# A helical minibinder against a DUF4422 domain-containing protein

The binder covered a surface of two parts on its target, a DUF4422 domain-containing protein from Eubacteriales. One was a helix near the C-terminus, lined with aromatic and aliphatic side chains and basic at its start. The other was a neighbouring polar patch, built around a loop bearing arginine, histidine and asparagine.

Target sequence: MSIYIVTHKIFDIPKENGYIPIQVGAIRGHVLPKGAYFDDDGDNISDKNKNYCELTGIYWLWKHVKDDYIGIVHYRRYFSRHYNGRLLSKSDIEKQLKKHDMILPFIRHLDKTVIEQYCESGYKKDLFITGEVIKEKYPEYYDEFEKFINGKDVYFGNMFITSKTIYDDMCRWMFDILFEVERRVDVSEYSEYFSRIYGFISERLLYVYVSHNKLDIFETGVVNTEEKWSFKKRFLTGIKRVINYYLKG

Starting binder, 69 residues in three helices: GKTKAQWRAEFRAEAYVNLTEQYRTDRAGFLELWRLSQKALSVATDDDHVQKFRDADDVFAQVYEELRQ

The two are predicted to dock like this:
């Protein structure tokens, strides 16, 4: 089992066993030390990093690694049971994945629909094109996609830990959709931020996959190493999110 | 790294400070959070979550008894 840390830069690598950095967009130049993974070798989409973001690392891992369980986290965001900095260990993860299919961040409950929120970082038409692709290629997912985009629940961050069997099936499904959306959308006039389109779409597709396949989810906290939370925010956020995980409204 | 006992002690200290402030500024919110915490404990299935809710319940009760008088 390995937890891959997607990064574009040098950072303080966690000391916990099984955390392995992977540089995304690595075709633009290697900056990580020789022990790291790079997404520009063999079958890869490293040259698409401007539009696909961390997905270029997720693609490379799909094609090249054979772990029994695989995690995706970010250089500044990690799973934790304690918001005060303890990362999930291999033992913690193995314990949860005996009972659950996937570890995800606590679900976010928006004050607006997913469509409305997506428009803060993308064009509504691209989300509708994604729906058309799903309807054509994966019609069994279309009802769930429609329910999702009109709902208010989302998993942010493109971070998760799951079996390689689930990872590979999710990647096959997700990239088949995203590559077709790429063929239909002209991003040449998009701002730098809006051109991160497939990174943003994939955050939404994660929910659809998990929900349609009825995966059993363990939700847990995410710590940001570049953001210091007050004791009040850590305690109140932590206890309320675990309560919501069990009580679901 | 910290032991489980050290993590639990830190959690209890954070809970005490925060729940004292919660009681003083929003007593109704304090009581509702306590009620929800007790309800979540009754259905919790993860050992570490059960321990967290038990530790929190002790602190809720302590703060309530100290401040309601």
């Amino acid at each position: 089992m390995s937890i891959y840390i997607v990064t574009h830069k040098i950072f303080d690598i966690p000391k916990e066993n099984g955390y392995i950095p992977i540089q995304v967009g690595a075709i633009r130049g290697h900056v990580l030390p020789k022990g790291a993974y790079f997404d520009d070798d063999g079958d890869n989409i490293s040259d698409k990093n401007k539009n696909y973001c961390e997905l270029t690392g997720i693609y490379w891992l799909w094609k090249h690694v054979k772990d029994d369980y695989i995690g995706i986290v970010h250089y500044r965001r990690y799973f934790s049971r304690h918001y005060n900095g303890r990362l999930l260990s291999k033992s913690d993860i193995e314990k949860q994945l005996k009972k659950h299919d996937m570890i995800l961040p606590f679900i976010r409950h928006l004050d607006k629909t997913v469509i409305e929120q997506y428009c803060e970082s993308g064009y509504k038409k691209d989300l509708f094109i994604t729906g058309e692709v799903i309807k054509e290629k994966y019609p069994e997912y279309y009802d769930e996609f429609e329910k999702f985009i009109n709902g208010k629940d989302v998993y942010f961050g493109n971070m998760f830990i799951t079996s390689k069997t689930i990872y590979d099936d999710m990647c096959r499904w997700m990239f088949d959709i995203l590559f077709e959306v790429e063929r239909r959308v002209d991003v040449s006039e998009y701002s730098e931020y809006f051109s991160r389109i497939y990174g943003f779409i994939s955050e939404r597709l994660l929910y659809v996959y998990v929900s349609h396949n009825k995966l059993d989810i363990f939700e847990t906290g995410v710590v940001n190493t570049e953001e210091k939370w007050s004791f009040k925010k850590r305690f109140l956020t932590g206890i309320k999110r675990v309560i919501n995980y069990y009580l679901k409204g | 790294g910290k032991t489980k006992a050290q993590w639990r002690a830190e959690f209890r200290a954070e809970a005490y400070v925060n729940l004292t402030e919660q009681y003083r500024t929003d007593r109704a919110g304090f009581l509702e959070l306590w009620r929800l915490s007790q309800k979540a404990l009754s259905v919790a299935t993860d050992d570490d979550h059960v321990q967290k809710f038990r530790d929190a319940d002790d602190v809720f009760a302590q703060v309530y008894e100290e401040l309601r008088q």

All structures were predicted, and all binding outcomes were computed from their interfaces rather than measured. Each mutant was made from, and compared with, the best binder so far, called the incumbent.

## 1. Glu14Pro + Phe53Leu

Glu14, in the binder's first helix, lay against target Phe231 and formed a salt bridge with Arg234. Phe53, in the third helix, touched target Ile239 and Val242. With proline and leucine in their places, predicted binding was far weaker, and no reliable complex emerged. Proline probably disturbed the helix as well as removing the charge, though the smaller leucine may have contributed.

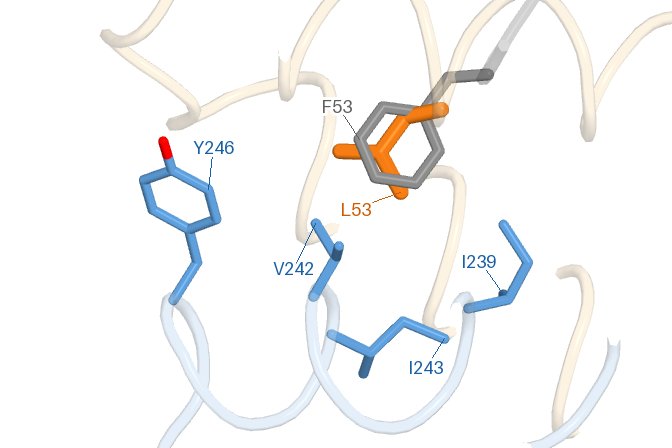
Phe53Leu, with the old side chain in gray, the new one in orange, and target Ile239, Val242, Ile243 and Tyr246 in blue. Here and below, any dashes link polar atoms that lie close in one sampled model; the description keeps to bonds found in a majority of the models.

## 2. Trp7Gln

Glutamine replaced Trp7 of the first helix, which rested on target loop residues His82, Asn84 and Arg86. The mutant ranked far lower and could not be placed on the target with confidence. Polar as it is, this loop appeared to need a broad ring against it.

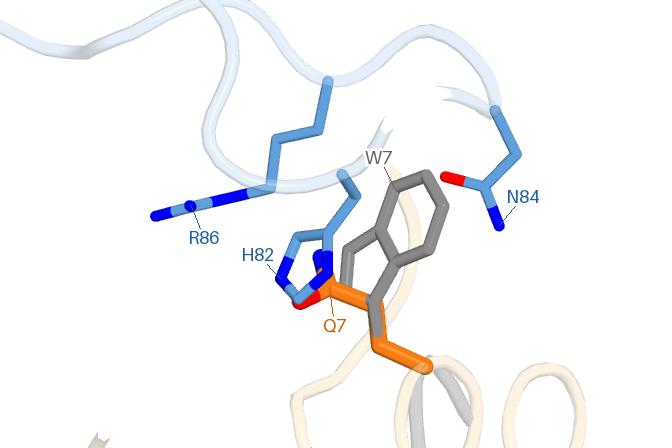
Trp7Gln, overlaid on the earlier pose beside target His82, Asn84 and Arg86.

## 3. Glu14Gly + Phe53Trp

Binder Glu14, beside target Phe231 and Arg234, became glycine, while binder Phe53, on target Ile239 and Val242, became tryptophan. Computed binding went down sharply, leaving the binding mode uncertain. Glycine offers no charge and favors helices poorly, and tryptophan may have been too bulky; either could account for the loss.

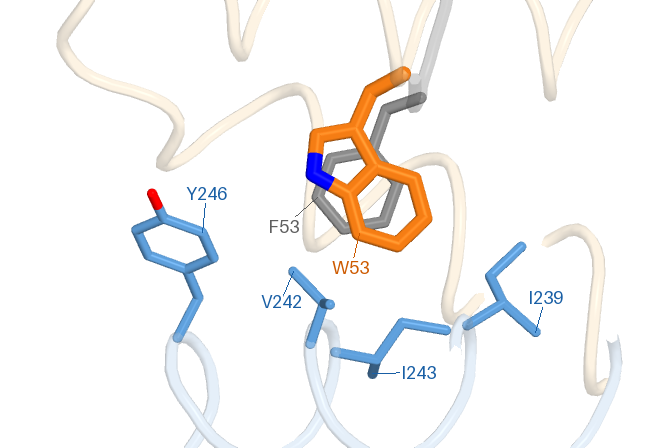
Phe53Trp, overlaid on the earlier pose near target Ile239, Val242, Ile243 and Tyr246.

## 4. Gln22Glu

Gln22, a first-helix residue with no consistent target contact, was changed to glutamate. Predicted binding was far stronger, and this mutant became the incumbent.

Glu22 lay against target Lys232 and formed a salt bridge with it, probably securing this end of the helix with little change in side-chain shape. Farther away, binder Asp46 switched its salt bridge from target Arg81 to Lys99, and binder Asp48 gained one with target Lys95.

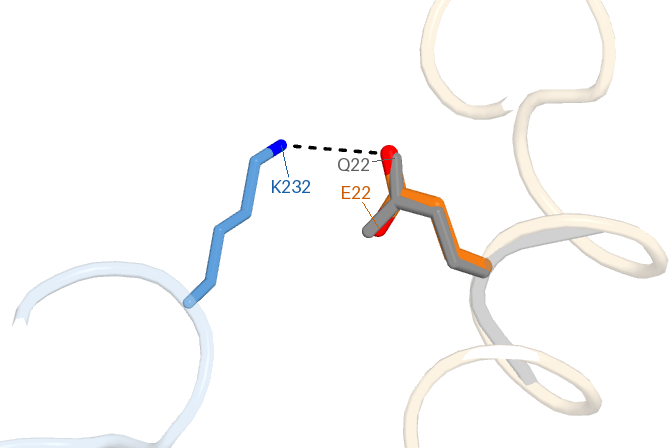
Gln22Glu and target Lys232, with the old binder overlaid on the new pose.

## 5. Val17Ala + Ser37Thr

Alanine replaced Val17, which made no lasting target contact from the first helix, and threonine replaced Ser37, which met target Phe235 from the second. The pair ranked higher and was carried forward.

Ala17 still had no partner, and Thr37 only grazed target Phe235 and Ile239, so the local contacts did not explain the gain. A subtle resettling may have helped, since binder Leu33, Asp48 and Lys52 now reached target Lys232, His82 and Tyr83, respectively.

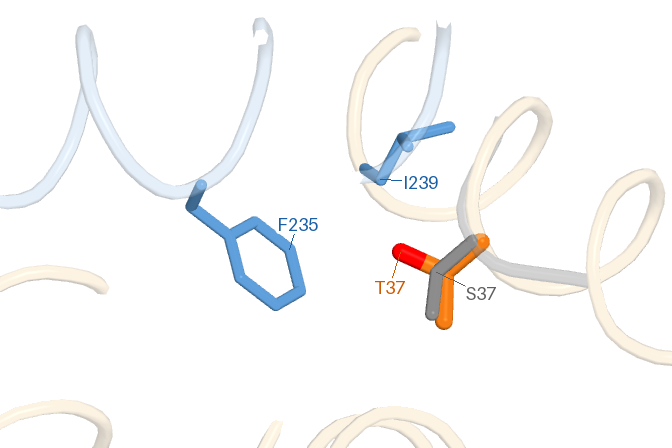
Ser37Thr beside target Phe235 and Ile239.

## 6. Asn18Met + His49Leu

Asn18 of the first helix, next to target Phe231, became methionine, and His49 of the third became leucine. The histidine had nestled among target Phe218, Val242, Tyr245 and Tyr246, hydrogen-bonding to Tyr246 and the backbone of Glu219. Together the mutations were predicted to impair binding severely.

Met18 spread across target Phe231, Lys232 and Phe235, while Leu49 touched target His82, Val242 and Tyr246. The added hydrophobic contact plausibly failed to repay the lost hydrogen bonds, although neither mutation was tried alone.

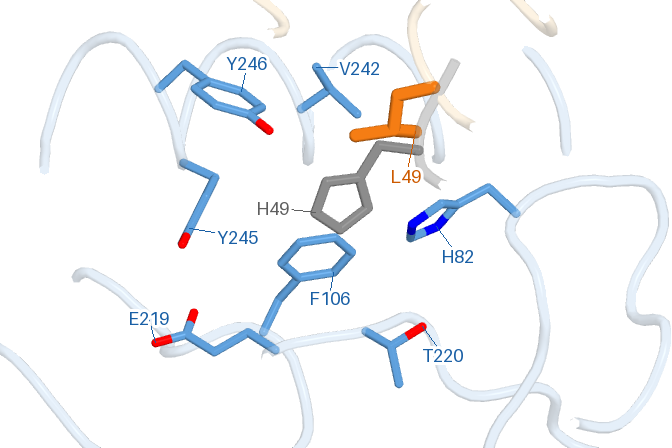
His49Leu among target residues including His82, Glu219, Val242, Tyr245 and Tyr246.

## 7. Glu22Gly + Lys52Glu

Glycine replaced binder Glu22, the partner of target Lys232. Glutamate replaced third-helix Lys52, which lay along target His82 and Tyr83 and hydrogen-bonded to Asn84. Computed binding fell steeply, with no dependable placement of the binder. Losing the Glu22 salt bridge was a likely cause, perhaps compounded by the charge reversal.

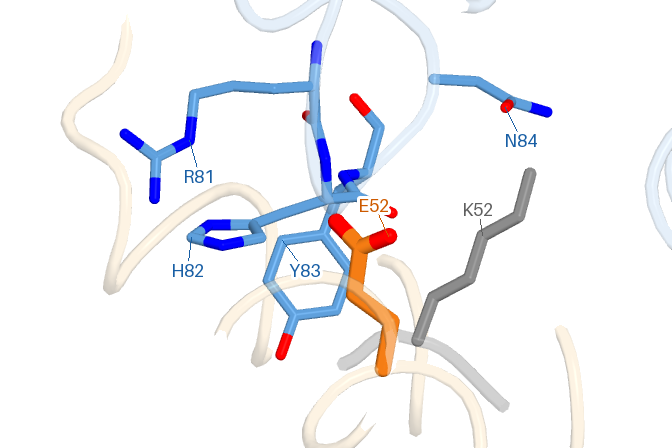
Lys52Glu, overlaid on the earlier pose by target Arg81, His82, Tyr83 and Asn84.

## 8. Asp47Pro

Asp47, which hydrogen-bonded to target His82 from the start of the third helix, was changed to proline. The mutant ranked far below the incumbent. Pro47 made no persistent contact, and binder His49 lost touch with target Val242. Proline is often tolerated at the start of a helix, so these lost contacts may have mattered more than any damage to the fold.

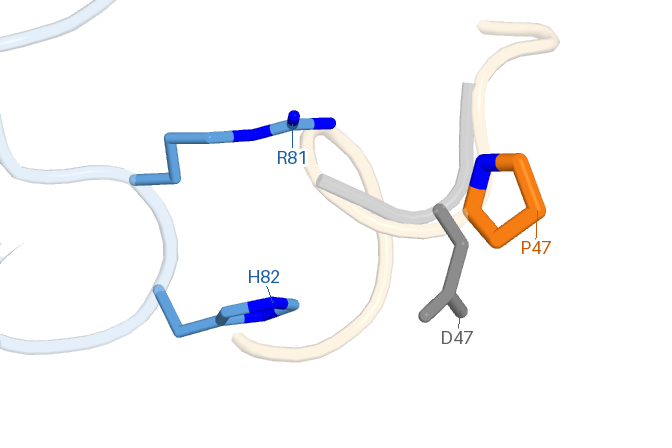
Asp47Pro near target Arg81 and His82.

## 9. Leu33Glu + Phe53His

Second-helix Leu33, against target Lys232 and Leu236, became glutamate. Binder Phe53, against target Phe235, Ile239 and Val242, became histidine. Predicted binding was much weaker, and the complex was poorly defined. Both changes put polar groups on a largely hydrophobic face, where shedding their water would probably be costly.

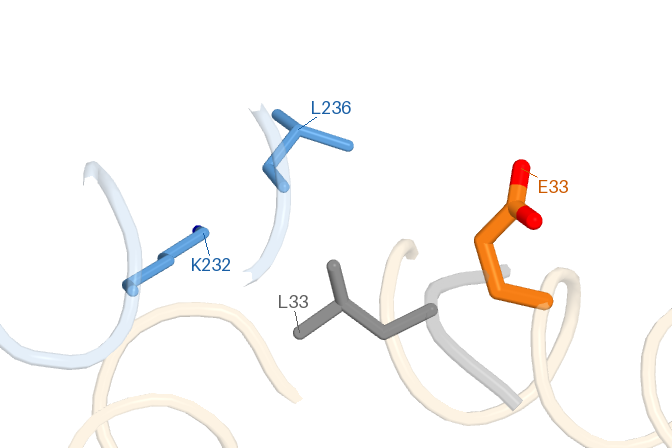
Leu33Glu, overlaid on the earlier pose beside target Lys232 and Leu236.

## 10. Lys4Leu

Leucine replaced Lys4, which touched target Arg86 from the beginning of the first helix. Computed binding was essentially unchanged, and the incumbent stayed. Leu4 kept that contact and added target Tyr83, suggesting that neither the charge nor the extra packing counted for much here.

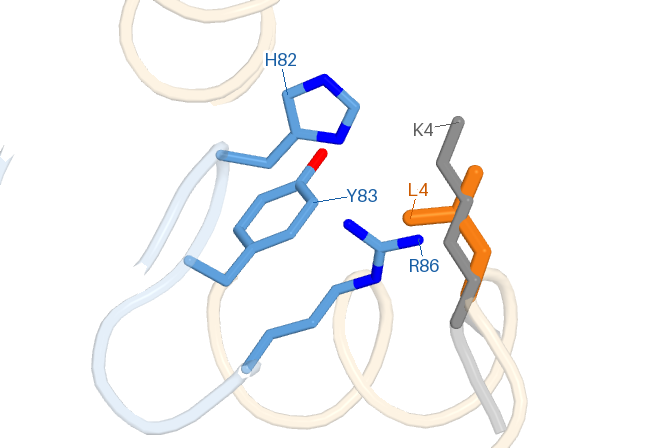
Lys4Leu with target His82, Tyr83 and Arg86.

## 11. Leu19Met + Asp48Phe

First-helix Leu19, on target Phe231, became methionine, and third-helix Asp48 became phenylalanine. The aspartate had formed salt bridges with target Arg81 and Lys95 and hydrogen bonds with His82 and Gln96. This mutant ranked much lower and gave no trustworthy binding geometry. A phenyl ring cannot sustain that polar network, making Asp48Phe the likelier, though unproven, cause.

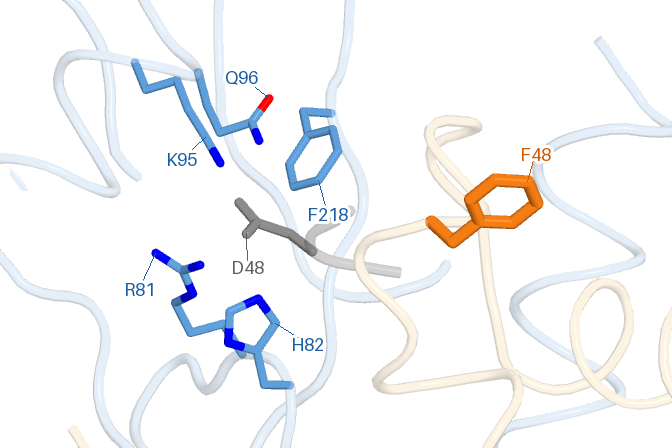
Asp48Phe, overlaid on the earlier pose among target Arg81, His82, Lys95, Gln96 and Phe218.

## 12. Thr37Phe + Lys52Gln

Phenylalanine replaced binder Thr37, which brushed target Phe235 and Ile239, and glutamine replaced binder Lys52, which engaged target His82, Tyr83 and Asn84. The combination was predicted to impair binding greatly.

Phe37 made fuller contact with the same neighbours, but Gln52 retained only Tyr83, and binder Trp7 and Arg8 lost touch with that target residue. A looser hold on the loop may have outweighed the new packing.

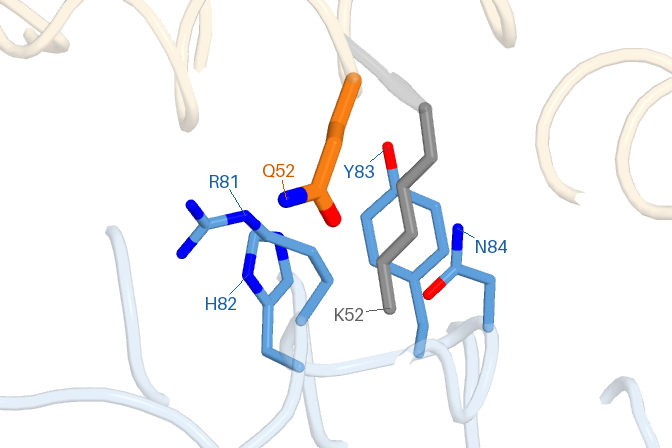
Lys52Gln beside target Arg81, His82, Tyr83 and Asn84.

## 13. Ala15Gly

Ala15, whose methyl group met target Phe231 from the first helix, was trimmed to glycine. Predicted binding became far weaker. The binder shifted: Gly15 scarcely reached target Phe235, and binder Asn18 and Leu19 moved from target Phe231 to Phe235. The methyl group probably both steadied the helix and set its position on the target.

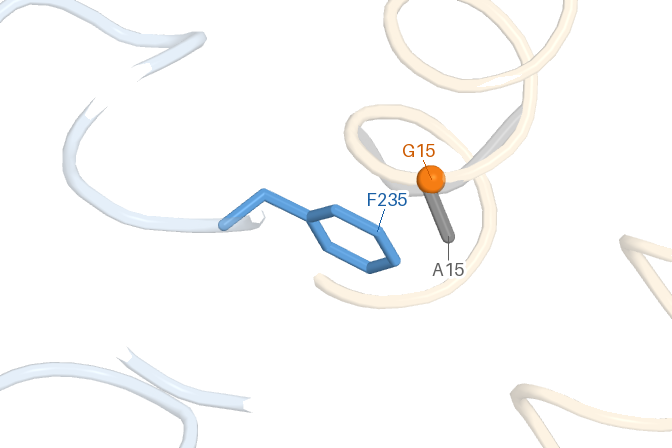
Ala15Gly and target Phe235, with the old binder overlaid on the new pose.

## 14. Asp46Met

Methionine replaced Asp46 in the loop before the binder's third helix. The aspartate had paired with target Lys99, touched Phe218, and hydrogen-bonded to Gln96 and, through its backbone, to Tyr246. Computed binding dropped a long way, and no well-defined complex was found. Since methionine keeps the backbone groups, the missing carboxylate was the probable reason.

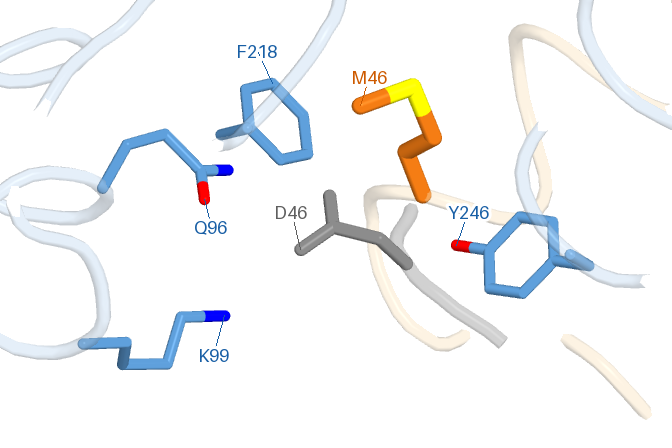
Asp46Met, overlaid on the earlier pose among target Gln96, Lys99, Phe218 and Tyr246.

## 15. Lys52Tyr + Phe53Tyr

Adjacent third-helix residues became tyrosine: Lys52, which faced target His82, Tyr83 and Asn84, and Phe53, which faced target Phe235, Ile239 and Val242. Computed binding went up, and the mutant took over as incumbent.

Tyr52 spanned target His82 and Phe235, while Tyr53 preserved the contacts of phenylalanine. Binder Phe11 and Ala40 gained target Phe231 and Ile239, respectively, and binder Asp46 regained its salt bridge with target Arg81. A ring linking the target's loop and helix may explain the gain, but the two mutations were not separated.

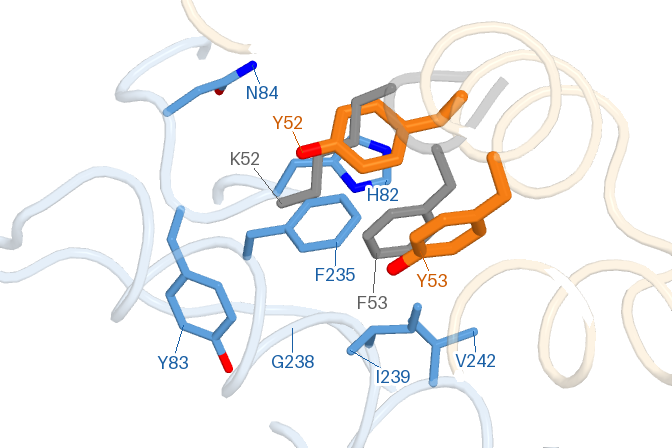
Lys52Tyr + Phe53Tyr among target residues including His82, Tyr83, Asn84, Phe235, Ile239 and Val242.

## 16. Glu14Leu + Ala56Leu

Leucine replaced both binder Glu14, which engaged target Phe231 and Arg234, and third-helix Ala56, which touched target Phe235. The mutant ranked lower. Each leucine kept its aromatic neighbour, but the salt bridge was gone, and binder Phe11 and Tyr52 lost their contacts with the target helix. The missing charge, crowding by Leu56, or both could have been responsible.

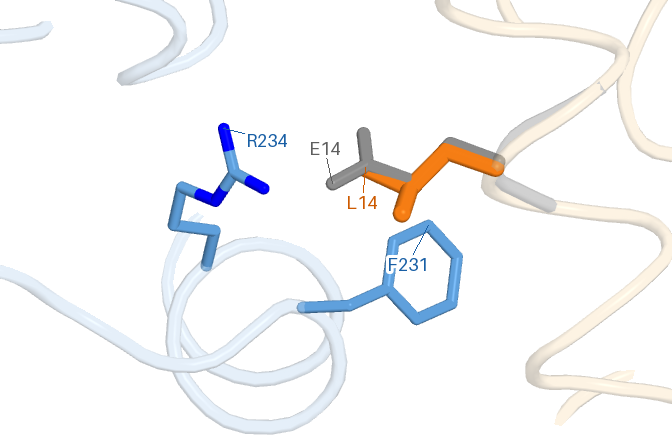
Glu14Leu beside target Phe231 and Arg234.

## 17. Trp7Arg + Ala15Leu

Binder Trp7, now resting on target Asn84 and Arg86, became arginine, and binder Ala15, on target Phe231, became leucine. Predicted binding was weaker, so the incumbent remained.

Arg7 brought a positive charge close to target Arg86. Leu15 reached target Phe231 and Phe235, which lost contact with binder Leu19 and Phe11, respectively. Charge repulsion and displaced neighbours were both plausible costs.

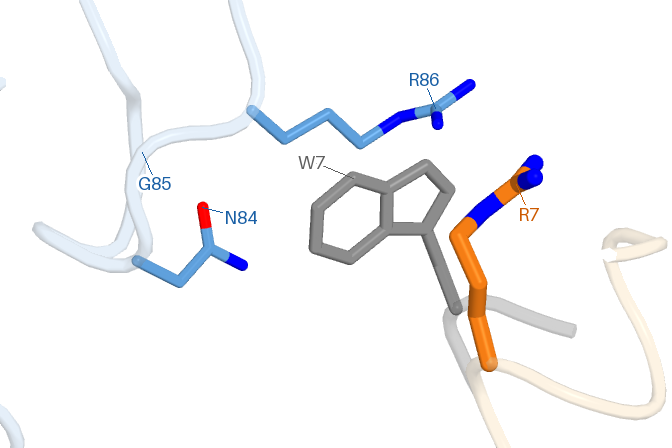
Trp7Arg near target Asn84, Gly85 and Arg86.

## The final design and the target's preferences

The best design was mutant 15, carrying Val17Ala + Gln22Glu + Ser37Thr + Lys52Tyr + Phe53Tyr. It ranked far higher than the starting binder, and its interface was predicted with confidence.

Final sequence: GKTKAQWRAEFRAEAYANLTEEYRTDRAGFLELWRLTQKALSVATDDDHVQYYRDADDVFAQVYEELRQ

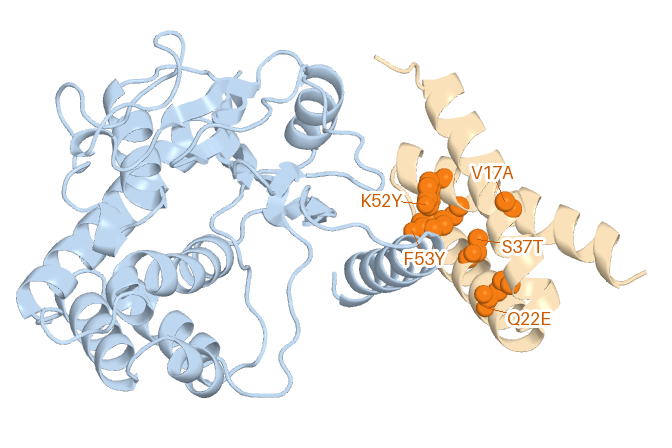
The final complex, with the target pale blue, the binder pale orange, and side chains that differ from the start as orange spheres.

The predictions favored a hydrophobic centre flanked by acidic side chains. In the centre, binder Phe11, Tyr52 and Tyr53 laid rings against the target helix, supported by Leu19, Leu33 and small alanines at positions 15, 40 and 56. On one flank, binder Glu14 and Glu22 paired with target Arg234 and Lys232, and Glu22 gave the only gain traceable to a single mutation. On the other, binder Asp46, Asp47 and Asp48 met the basic patch around target Arg81 and Lys95. Binder position 7 was best served by tryptophan against the target loop, and position 49 apparently by histidine, which could both pack and hydrogen-bond at target Tyr246.

Single mutations argued against glutamine at binder position 7, glycine at 15, methionine at 46 and proline at 47. Paired mutations argued, less directly, against removing the other interface acids, putting polar groups in place of hydrophobic ones at 33 and 53, enlarging Ala15 or Ala56, and setting a positive charge beside target Arg86. Added hydrophobic contact was generally not favored when it came at the expense of a salt bridge or a hydrogen-bond network.